# Mutating an antibody Fv against the immunity protein Imm1

The target is Imm1, the immunity protein of a predicted polymorphic toxin system from Pseudonocardiaceae, or possibly one domain of it: MGSLNAYYARDHAAEPVTLSTSADVAAFVERLRARSLETGPLLAQVYLTDDVHAQELSAGVDGDRGVLRYAGREWFEGVYSLGDEAGSDEALVYYYMDNDTEFPPNSQVSVDVVRRAVEEYLRTNGERPTGVRWQADR

The starting Fv has a heavy chain (HC) and a light chain (LC), each numbered sequentially: VH: QVQLVQSGAEVKKPGSSVKVSCKASGGSKRRQYFSWVRQAPGQGLEWMGRISLSSGRTNYAQKFQGRVTITADKSTSTAYMELSSLRSEDTAVYYCARAIRSFRPGLQFFAYWGQGTLVTVSS VL: DIQMTQSPSSVSASVGDRVTITCRASQGNFFIYAWYQQTPGKAPKLLIYATDFRQSGVPSRFSGSGSGTDFTLTISSLQPEDFATYYCQQYGMLPYTFGPGTKVDIK

Modelled complex:
């Protein structure tokens, strides 16, 4: 029904990545994965094309792993993906256009979870993905 | 509510360094950044850099890279900005600033500002 | 770095006037902008963030709008305490950058 605009490189400010189908989402996540092998952890910010201020899905990818955050105008605190127990108490760091962005140590999930979350976000026109375990920021 | 209290005004000679402190009181928030913003007399606002209180990570504007060092003491909720090799054009009011917990993580708009610290560089 | 411009650089206005200030970013599709008010000798005060969301305690006469590279702060009916300098800020990329300011003076 709707589409998404995704931003993860500086030139996307003018020409974002538009996601309209599940195939678009799969290609987008694969591009992030491949690029992360060269640069390290990458973060994309994903918005509804029609209302960029309603809510935001943050999708991070680092090889076969990733992170997620969901937030909106009425949910400034946001919620984070809940993954396996962390090996340390240090925050995970993902980079959005050179902005280091910290995620809870236990927020890492598989890249497949990230892909499915973005697909569900597209399909539901911006609702919080239900295939993700979510936690409050701690 | 957060209050930011900065150290007092300073008069410095060219070539010296200055270290400004900013103590936060109220609200203990994870994944929070202290930013430093300066304003030369009669001029606009210029972001210098930031530090994450929780991780100690810093980001600097390239104009100040190599001259600015931002540090923090987590136990006292105090950030510090040190600017070295001072020049007369570094005369400015230096502000510390913090965001409300961001709608978008890692991105800051500044809801809380310190009172400002005037640093005057003159020979 | 994202360059920010503001228009006008200054405006003379009377109490009750509608004042519109425009900010332009050198690159488009960022919707992550804030507006600040500053009176002489004081720290800036946040008015608007996320382009059009009003900070708590800011009077409803202040509003923000915009899309693409152009963003506007509007003061619908200027009050005596609104004579100040107004700055926009982008916070979508590091380094964060501010517009050069718009001074609103009493006529």
């Amino acid at each position: 029904m709707g589409s998404l605009n995704a931003y993860y490189a500086r030139d996307h400010a003018a020409e974002p990545v538009t996601l309209s189908t599940s195939a678009d989402v799969a290609a987008f996540v694969e591009r992030l994965r491949a690029r992360s092998l060269e640069t390290g952890p990458l973060l994309a910010q994903v918005y509804l094309t029609d209302d960029v201020h309603a809510q935001e899905l943050s999708a991070g990818v680092d090889g076969d792993r990733g992170v997620l955050r969901y937030a909106g105008r009425e949910w400034f605190e946001g919620v984070y993906s809940l993954g396996d127990e962390a090996g340390s108490d240090e925050a995970l760091v993902y980079y959005y256009m050179d902005n280091d962005t910290e995620f809870p140590p236990n927020s890492q999930v598989s890249v497949d979870v990230v892909r499915r979350a973005v697909e569900e976000y597209l399909r539901t026109n911006g609702e919080r993905p239900t295939g993700v375990r979510w936690q409050a920021d701690r | 509510q957060v209050q930011l209290v900065q150290s007092g005004a300073e008069v410095k000679k060219p070539g010296s360094s200055v270290k400004v402190s900013c103590k936060a009181s109220g609200g203990s928030k994870r994944r929070q950044y202290f930013s430093w913003v300066r304003q030369a007399p009669g001029q606009g606002l210029e972001w210098m850099g930031r530090i994450s209180l929780s991780s100690g990570r810093t980001n600097y504007a390239q104009k100040f890279q190599g001259r600015v060092t931002i540090t923090a003491d987590k136990s006292t909720s105090t950030a510090y900005m040190e600017l070295s090799s001072l020049r007369s054009e570094d005369t400015a009011v230096y502000y510390c600033a913090r965001a409300i917990r961001s709608f978008r993580p890692g991105l800051q708009f500044f809801a809380y500002w310190g009172q400002g610290t005037l640093v005057t560089v003159s020979s | 770095d994202i360059q920010m411009t503001q228009s006008p650089s200054s405006v003379s206005a009377s109490v009750g006037d509608r004042v519109t200030i425009t900010c332009r970013a050198s690159q488009g599709n960022f919707f992550i902008y804030a507006w600040y008010q500053q009176t002489p000798g004081k720290a800036p005060k946040l008015l608007i963030y996320a382009t059009d969301f009003r900070q708590s305690g800011v009077p409803s006469r202040f509003s923000g709008s915009g899309s693409g590279t152009d963003f506007t702060l509007t003061i619908s009916s200027l009050q005596p305490e609104d004579f100040a300098t107004y700055y926009c800020q982008q916070y979508g990329m590091l380094p964060y950058t501010f517009g050069p300011g718009t001074k609103v003076d009493i006529k």

Every structure and binding outcome here comes from computational prediction, not from measurement.

Trial 1. We put arginine in place of HC Ser55, asparagine in place of HC Arg101 and proline in place of HC Arg104. Predicted binding hardly moves, so the starting design remains the template, our best so far. The two original CDR-H3 arginines form salt bridges with the target's Glu77 and Glu56 (residues without HC or LC are always the target's). Both bridges vanish, while HC Pro104 rests on Gln45 and Tyr96 and HC Arg55 reaches the Ala91 backbone. Either the bridges matter little or the new contacts compensate.

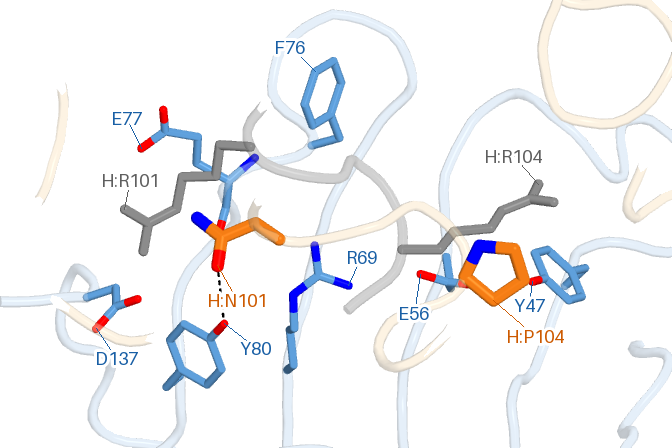
Proline at HC 104 and asparagine at HC 101 near Glu56, Glu77 and Tyr47, with old side chains gray, new ones orange and target residues blue. The close-ups each come from a single predicted structure, whose polar contacts are dashed; a bond that most other predictions lack is treated as absent in the text.

Trial 2. Lysine in place of HC Ser52, valine in place of LC Gly28 and tryptophan in place of LC Tyr49 are predicted to diminish binding. The template stays. In it, HC Ser52 hydrogen-bonds to Glu102, LC Gly28 grazes Ala13 and LC Tyr49 leans on Phe76. Each replacement is larger, so crowding is plausible, but the mutant has no reliable modelled pose to show it.

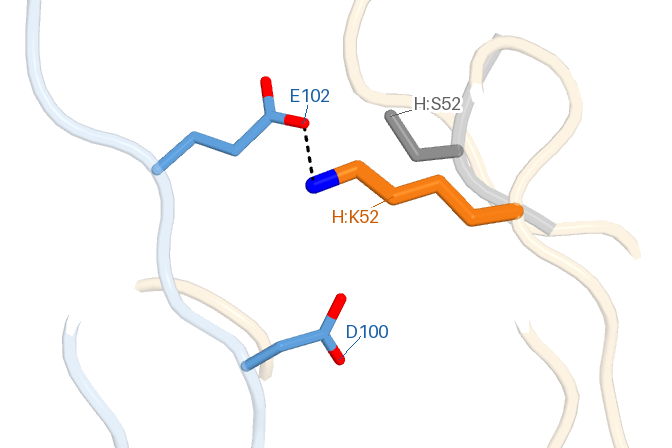
The site of lysine in place of HC Ser52, with Asp100 and Glu102.

Trial 3. With lysine in place of HC Arg101 and serine in place of LC Thr51, predicted binding holds steady and we keep the template. The lysine still lies against Glu77 but forms no salt bridge, and LC 51 only brushes His53 either way. Again the Glu77 bridge looks dispensable.

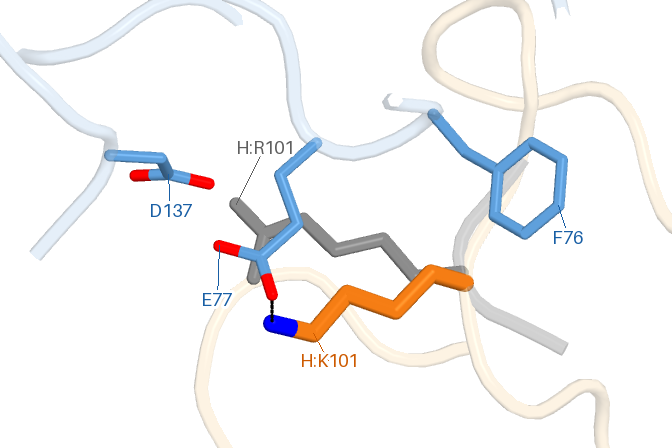
Lysine in place of HC Arg101, with Phe76, Glu77 and Asp137.

Trial 4. Next come glycine in place of HC Arg104 and arginine in place of LC Phe53. This pair is predicted to boost binding and becomes the template. Glycine gives up the bonds to Tyr47 and Glu56, barely reaching Thr101. In CDR-L2, packing on Phe76 is exchanged for a hydrogen bond to the Arg73 backbone and a salt bridge with Glu74. Those polar contacts may help, as may a more flexible CDR-H3, but we cannot separate the two.

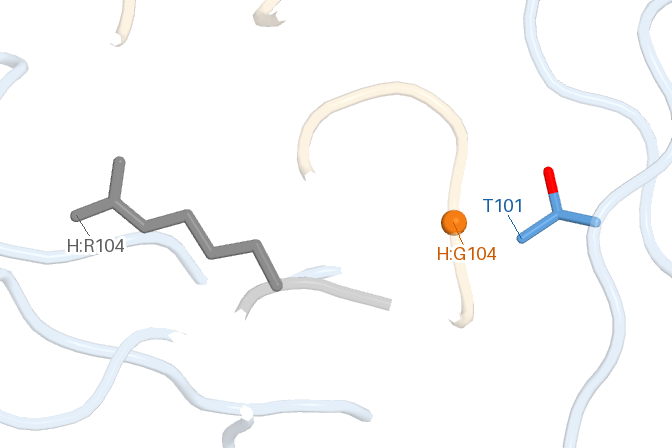
Glycine in place of HC Arg104 near Thr101, with the old binder laid onto the new pose.

Trial 5. Threonine in place of HC Arg57, with tryptophan in place of LC Tyr96, is predicted to boost binding, and both carry forward. The shorter threonine leaves Val93 but stays against Asp100. The larger tryptophan reaches Asn99, where the tyrosine had no lasting contact. HC Arg50 and HC Asn59 add hydrogen bonds to Asn99 and the Asp98 backbone, suggesting a closer fit along this polar stretch.

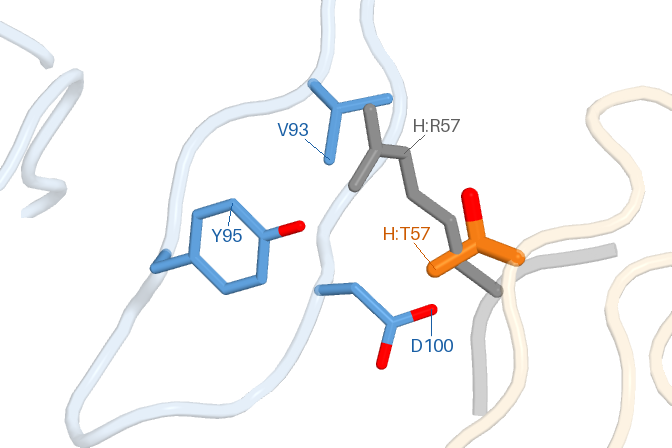
Threonine in place of HC Arg57, with Val93, Tyr95 and Asp100.

Trial 6. We try glutamine in place of HC Ser54, tyrosine in place of HC Ser55 and leucine in place of HC Phe103. The trio is predicted to diminish binding sharply and is dropped. Both CDR-H2 serines were hydrogen-bonded to Glu102, and neither replacement is. The tyrosine's new contacts with Ala91 and Val93, and the leucine's with Phe76, evidently fall short. Bulk may disturb the nearby bonding, since HC Asn59 also releases Asp100.

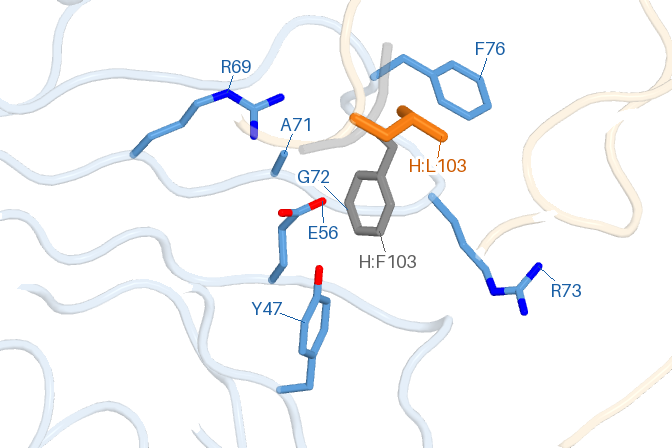
Leucine in place of HC Phe103, with Arg69, Phe76 and neighbouring target residues.

Trial 7. Asparagine in place of HC Ser52 and aspartate in place of LC Arg53 are predicted to diminish binding, so the template stands. Aspartate removes a like charge beside Arg73, but only packs there and forfeits the Glu74 bridge. Meanwhile HC 52 and HC Ser55 both lose their hydrogen bonds to Glu102. Either site could be responsible.

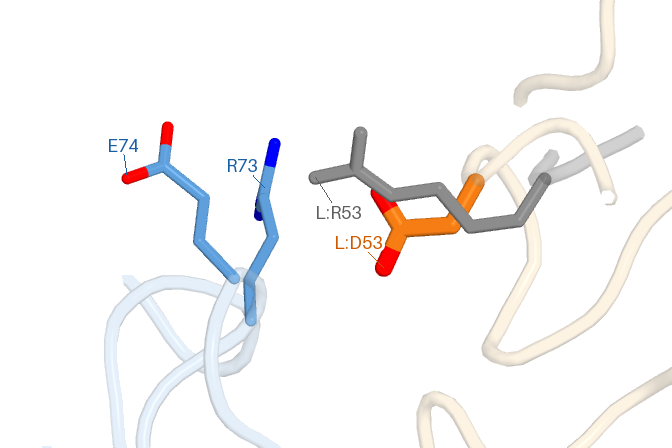
Aspartate in place of LC Arg53, with Arg73 and Glu74.

Trial 8. Here we have serine in place of HC Tyr33 and tryptophan in place of HC Arg101. The combination is predicted to diminish binding and is set aside. Tryptophan trades Glu77 for packing on Arg69, Tyr80, Thr101 and Phe103. The serine, however, loses the tyrosine's bond to the Asp100 backbone, and HC Ser52 and HC Ser55 switch from Glu102 to Asp100. The extra packing apparently cannot pay for that rearrangement.

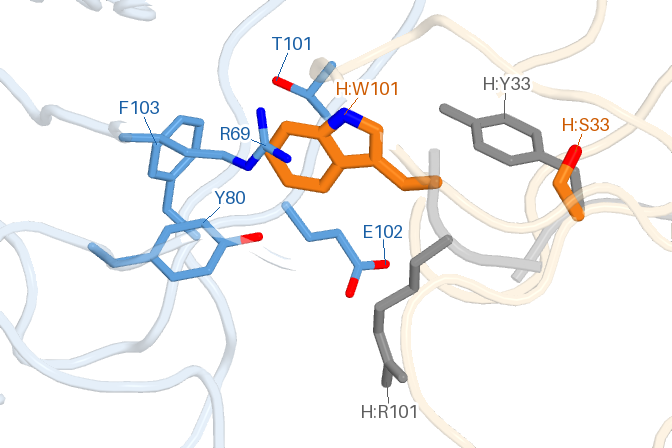
Tryptophan at HC 101 and serine at HC 33, with Arg69, Tyr80 and Thr101 to Phe103, the old binder laid onto the new pose.

Trial 9. Tryptophan in place of HC Phe103 and tyrosine in place of HC Leu107 are predicted to boost binding, giving a new template. Both old CDR-H3 side chains were scarcely in contact. The tryptophan spreads over Tyr80, Ala91, Glu102 to Pro105 and Asp137, and its backbone bonds to Tyr80. The tyrosine packs on Phe76 and Glu77 and bonds to the Glu77 backbone. Large rings with polar groups seem suited to this mixed aromatic and acidic surface.

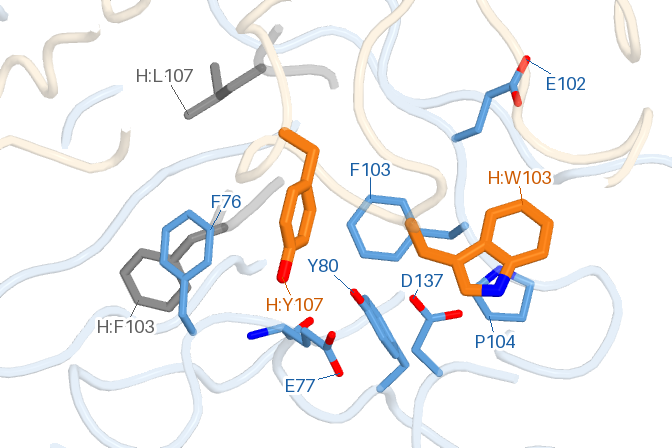
Tryptophan at HC 103 and tyrosine at HC 107, with Phe76, Glu77, Tyr80 and Phe103, the old binder laid onto the new pose.

Trial 10. Now take lysine in place of HC Arg50 and histidine in place of LC Leu94. They are predicted to diminish binding, and neither is kept. Histidine preserves the contacts with Arg10 and Asn99. Lysine holds Asn99 and the Asp100 salt bridge but misses the Asp100 backbone, perhaps because a single amine cannot span what arginine's guanidinium can. The pose shifts, pulling HC Trp103 off Tyr80 and Ala91.

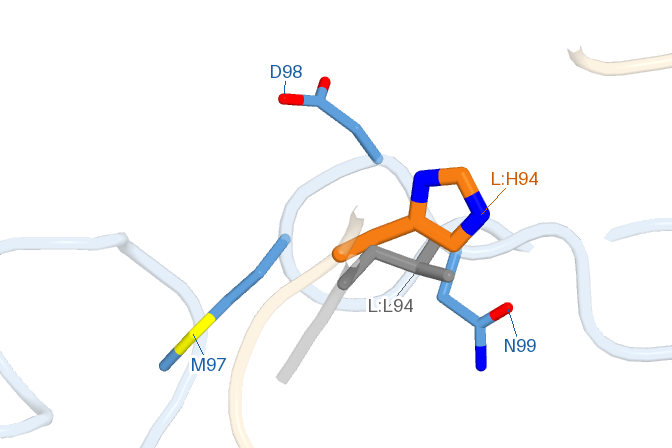
Histidine in place of LC Leu94, with Met97, Asp98 and Asn99.

Trial 11. Glycine in place of HC Ser55, alongside valine in place of HC Phe109, is predicted to diminish binding. We retain the template. Glycine has no hydroxyl to offer Glu102, and valine loses the phenylalanine's hold on Phe76. With both supports trimmed, the binder moves and HC Trp103 again leaves Tyr80.

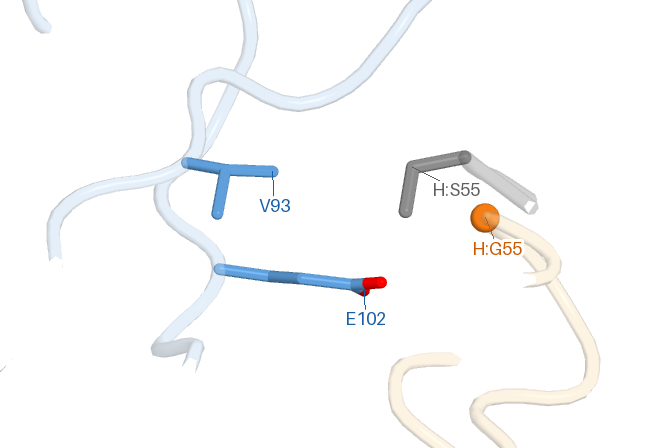
Glycine in place of HC Ser55, with Val93 and Glu102.

Trial 12. We introduce glutamate in place of LC Asp52, histidine in place of LC Arg53 and isoleucine in place of LC Pro95. These are predicted to diminish binding greatly and are discarded. Glutamate keeps the Arg73 salt bridge, but histidine swaps the bond to that residue's backbone for packing on Phe76. Isoleucine loses a faint contact with Arg10. Removing proline might reshape CDR-L3, and the pose does shift, costing contacts with Asp100 and Tyr80.

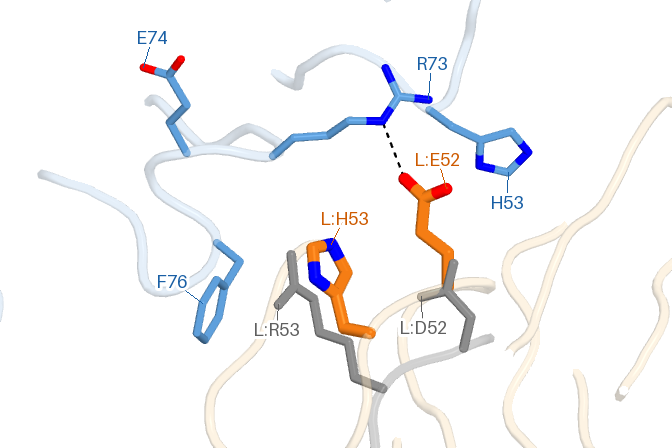
Histidine at LC 53 and glutamate at LC 52, with His53, Arg73, Glu74 and Phe76.

Trial 13. The mutations are serine in place of HC Pro105, threonine in place of HC Gly106 and isoleucine in place of LC Phe30. Together they are predicted to boost binding and become the template. The serine gives up most of the proline's packing, and isoleucine keeps Tyr7 but loses Ala13. Threonine, where glycine made little contact, hydrogen-bonds to Gln45, packs on Tyr96 and Thr101, and bonds to Asn99 through its backbone. Its hydroxyl and methyl make it a likely contributor, though it is not tested alone. HC Tyr33 now bonds to Glu102, and HC Tyr107 to Tyr47 and Glu56.

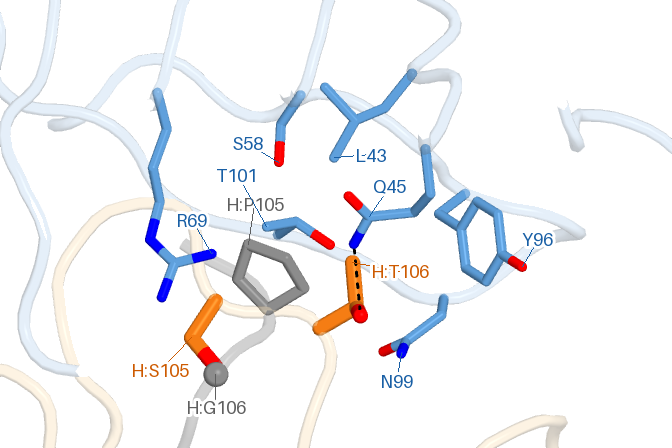
Serine at HC 105 and threonine at HC 106, with Gln45, Arg69, Tyr96, Asn99 and Thr101.

Trial 14. Arginine in place of HC Tyr33 and leucine in place of LC Met93 are predicted to diminish binding steeply, leaving the template as it is. Although its charge should suit Glu102, the arginine goes to Asp100. HC Ser52 and HC Ser55 follow, so Glu102 loses much of its hydrogen bonding, an echo of trial 8. The leucine keeps Arg10 but exchanges Met97 for Ala13.

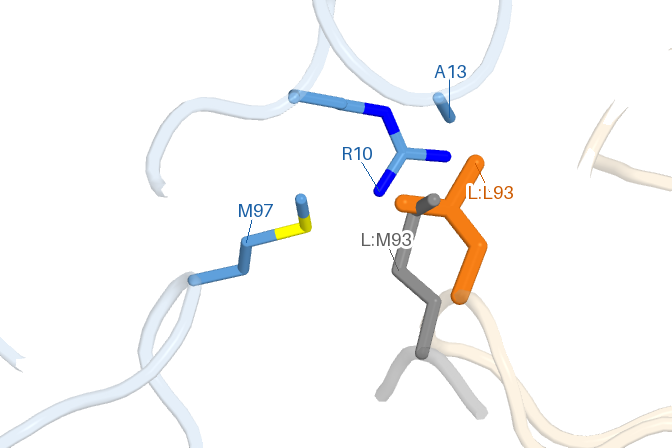
Leucine in place of LC Met93, with Arg10, Ala13 and Met97.

Trial 15. We pair leucine in place of LC Gly92 with leucine in place of LC Met93. This is predicted to diminish binding, so neither carries forward. LC Leu92 gains packing on Tyr96, while LC Leu93 touches Ala13 and Met97 but loses Arg10. In neither trial does leucine span Arg10 and Met97 as the flexible methionine does, though its partner mutations could also explain the declines.

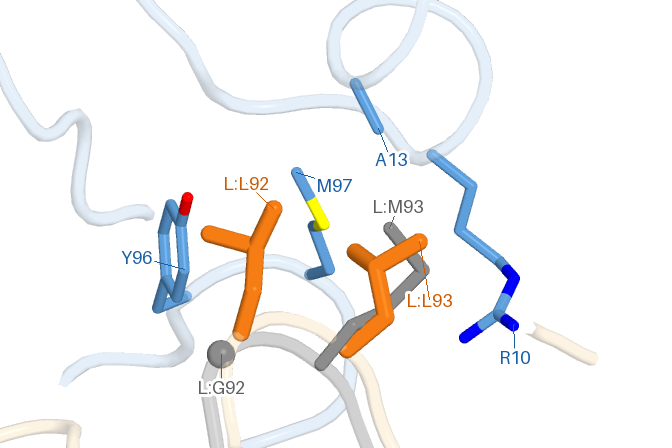
Leucines at LC 92 and LC 93, with Arg10, Ala13, Tyr96 and Met97.

Trial 16. Glutamine in place of HC Ser52, with phenylalanine in place of HC Tyr107, is predicted to diminish binding markedly. The template holds. Lacking a hydroxyl, the ring loses its bonds to Tyr47 and Glu56 and rests on Phe76. Glutamine still bonds to Glu102, but HC Tyr33 and HC Ser55 no longer do, perhaps displaced by the longer side chain.

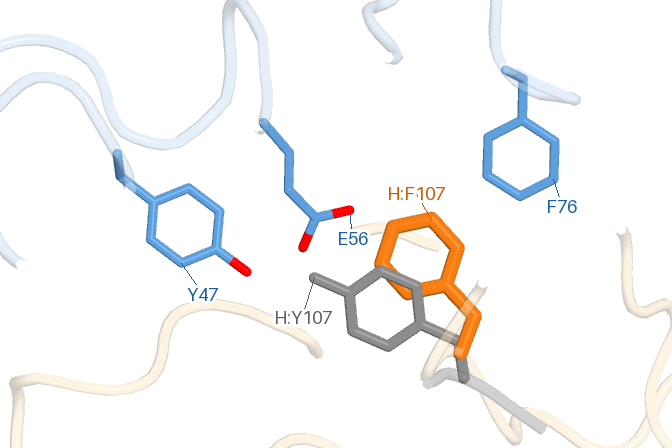
Phenylalanine in place of HC Tyr107, with Tyr47, Glu56 and Phe76.

Trial 17. Valine in place of HC Thr57 and leucine in place of LC Asp52 leave predicted binding about level, and we stay with the template. Valine packs on Asp100 just as the similarly shaped threonine does. Leucine abandons the Arg73 salt bridge, and HC Tyr33 loses its bond to Glu102, yet neither loss shows an obvious cost.

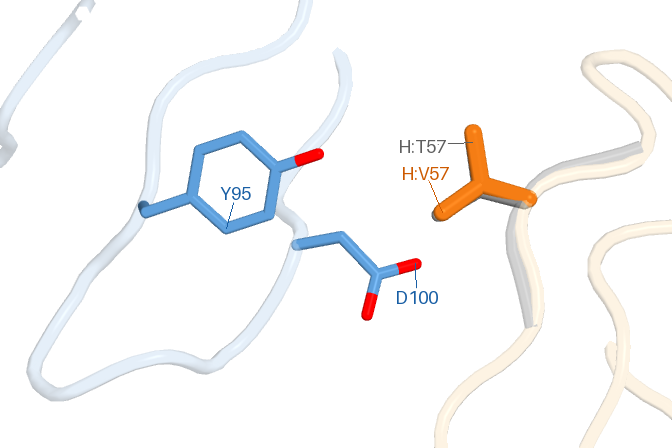
Valine in place of HC Thr57, with Tyr95 and Asp100.

The best design overall comes from trial 13 and includes the mutations of trials 4, 5 and 9. It has a confidently modelled interface and is predicted to bind far better than the start: VH: QVQLVQSGAEVKKPGSSVKVSCKASGGSKRRQYFSWVRQAPGQGLEWMGRISLSSGTTNYAQKFQGRVTITADKSTSTAYMELSSLRSEDTAVYYCARAIRSWGSTYQFFAYWGQGTLVTVSS VL: DIQMTQSPSSVSASVGDRVTITCRASQGNIFIYAWYQQTPGKAPKLLIYATDRRQSGVPSRFSGSGSGTDFTLTISSLQPEDFATYYCQQYGMLPWTFGPGTKVDIK

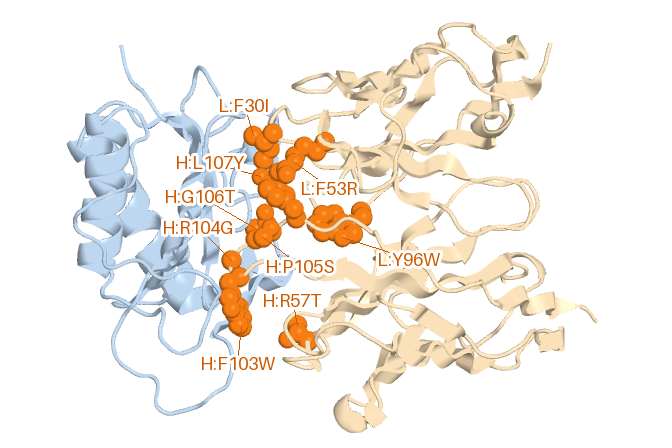
The final complex, with the target pale blue, the binder pale orange and side chains that differ from the start as orange spheres.

So what does Imm1 want? The predictions favor a hydrogen-bond network along its stretch from Asp98 to Glu102. That means arginine at HC 50 for Asn99 and Asp100, asparagine at HC 59, tyrosine at HC 33 and small hydroxyl side chains at HC 52 and 55 facing Glu102. Threonine or valine serves at HC 57.

In CDR-H3 they favor tryptophan at HC 103 against Tyr80 and Phe103, glycine at HC 104 with its backbone bonded to that of Glu102, threonine at HC 106 for Gln45, and tyrosine at HC 107 for Tyr47 and Glu56. On the light chain, they favor arginine at LC 53 for the Arg73 backbone and methionine at LC 93 across Arg10 and Met97.

The predictions argue against enlarging HC 52, replacing HC Tyr33, drawing the serines away from Glu102 or stripping the hydroxyl from HC 107. Salt bridges to Glu77 and Arg73 appear optional. Since the mutations always come in groups, each of these preferences remains an inference.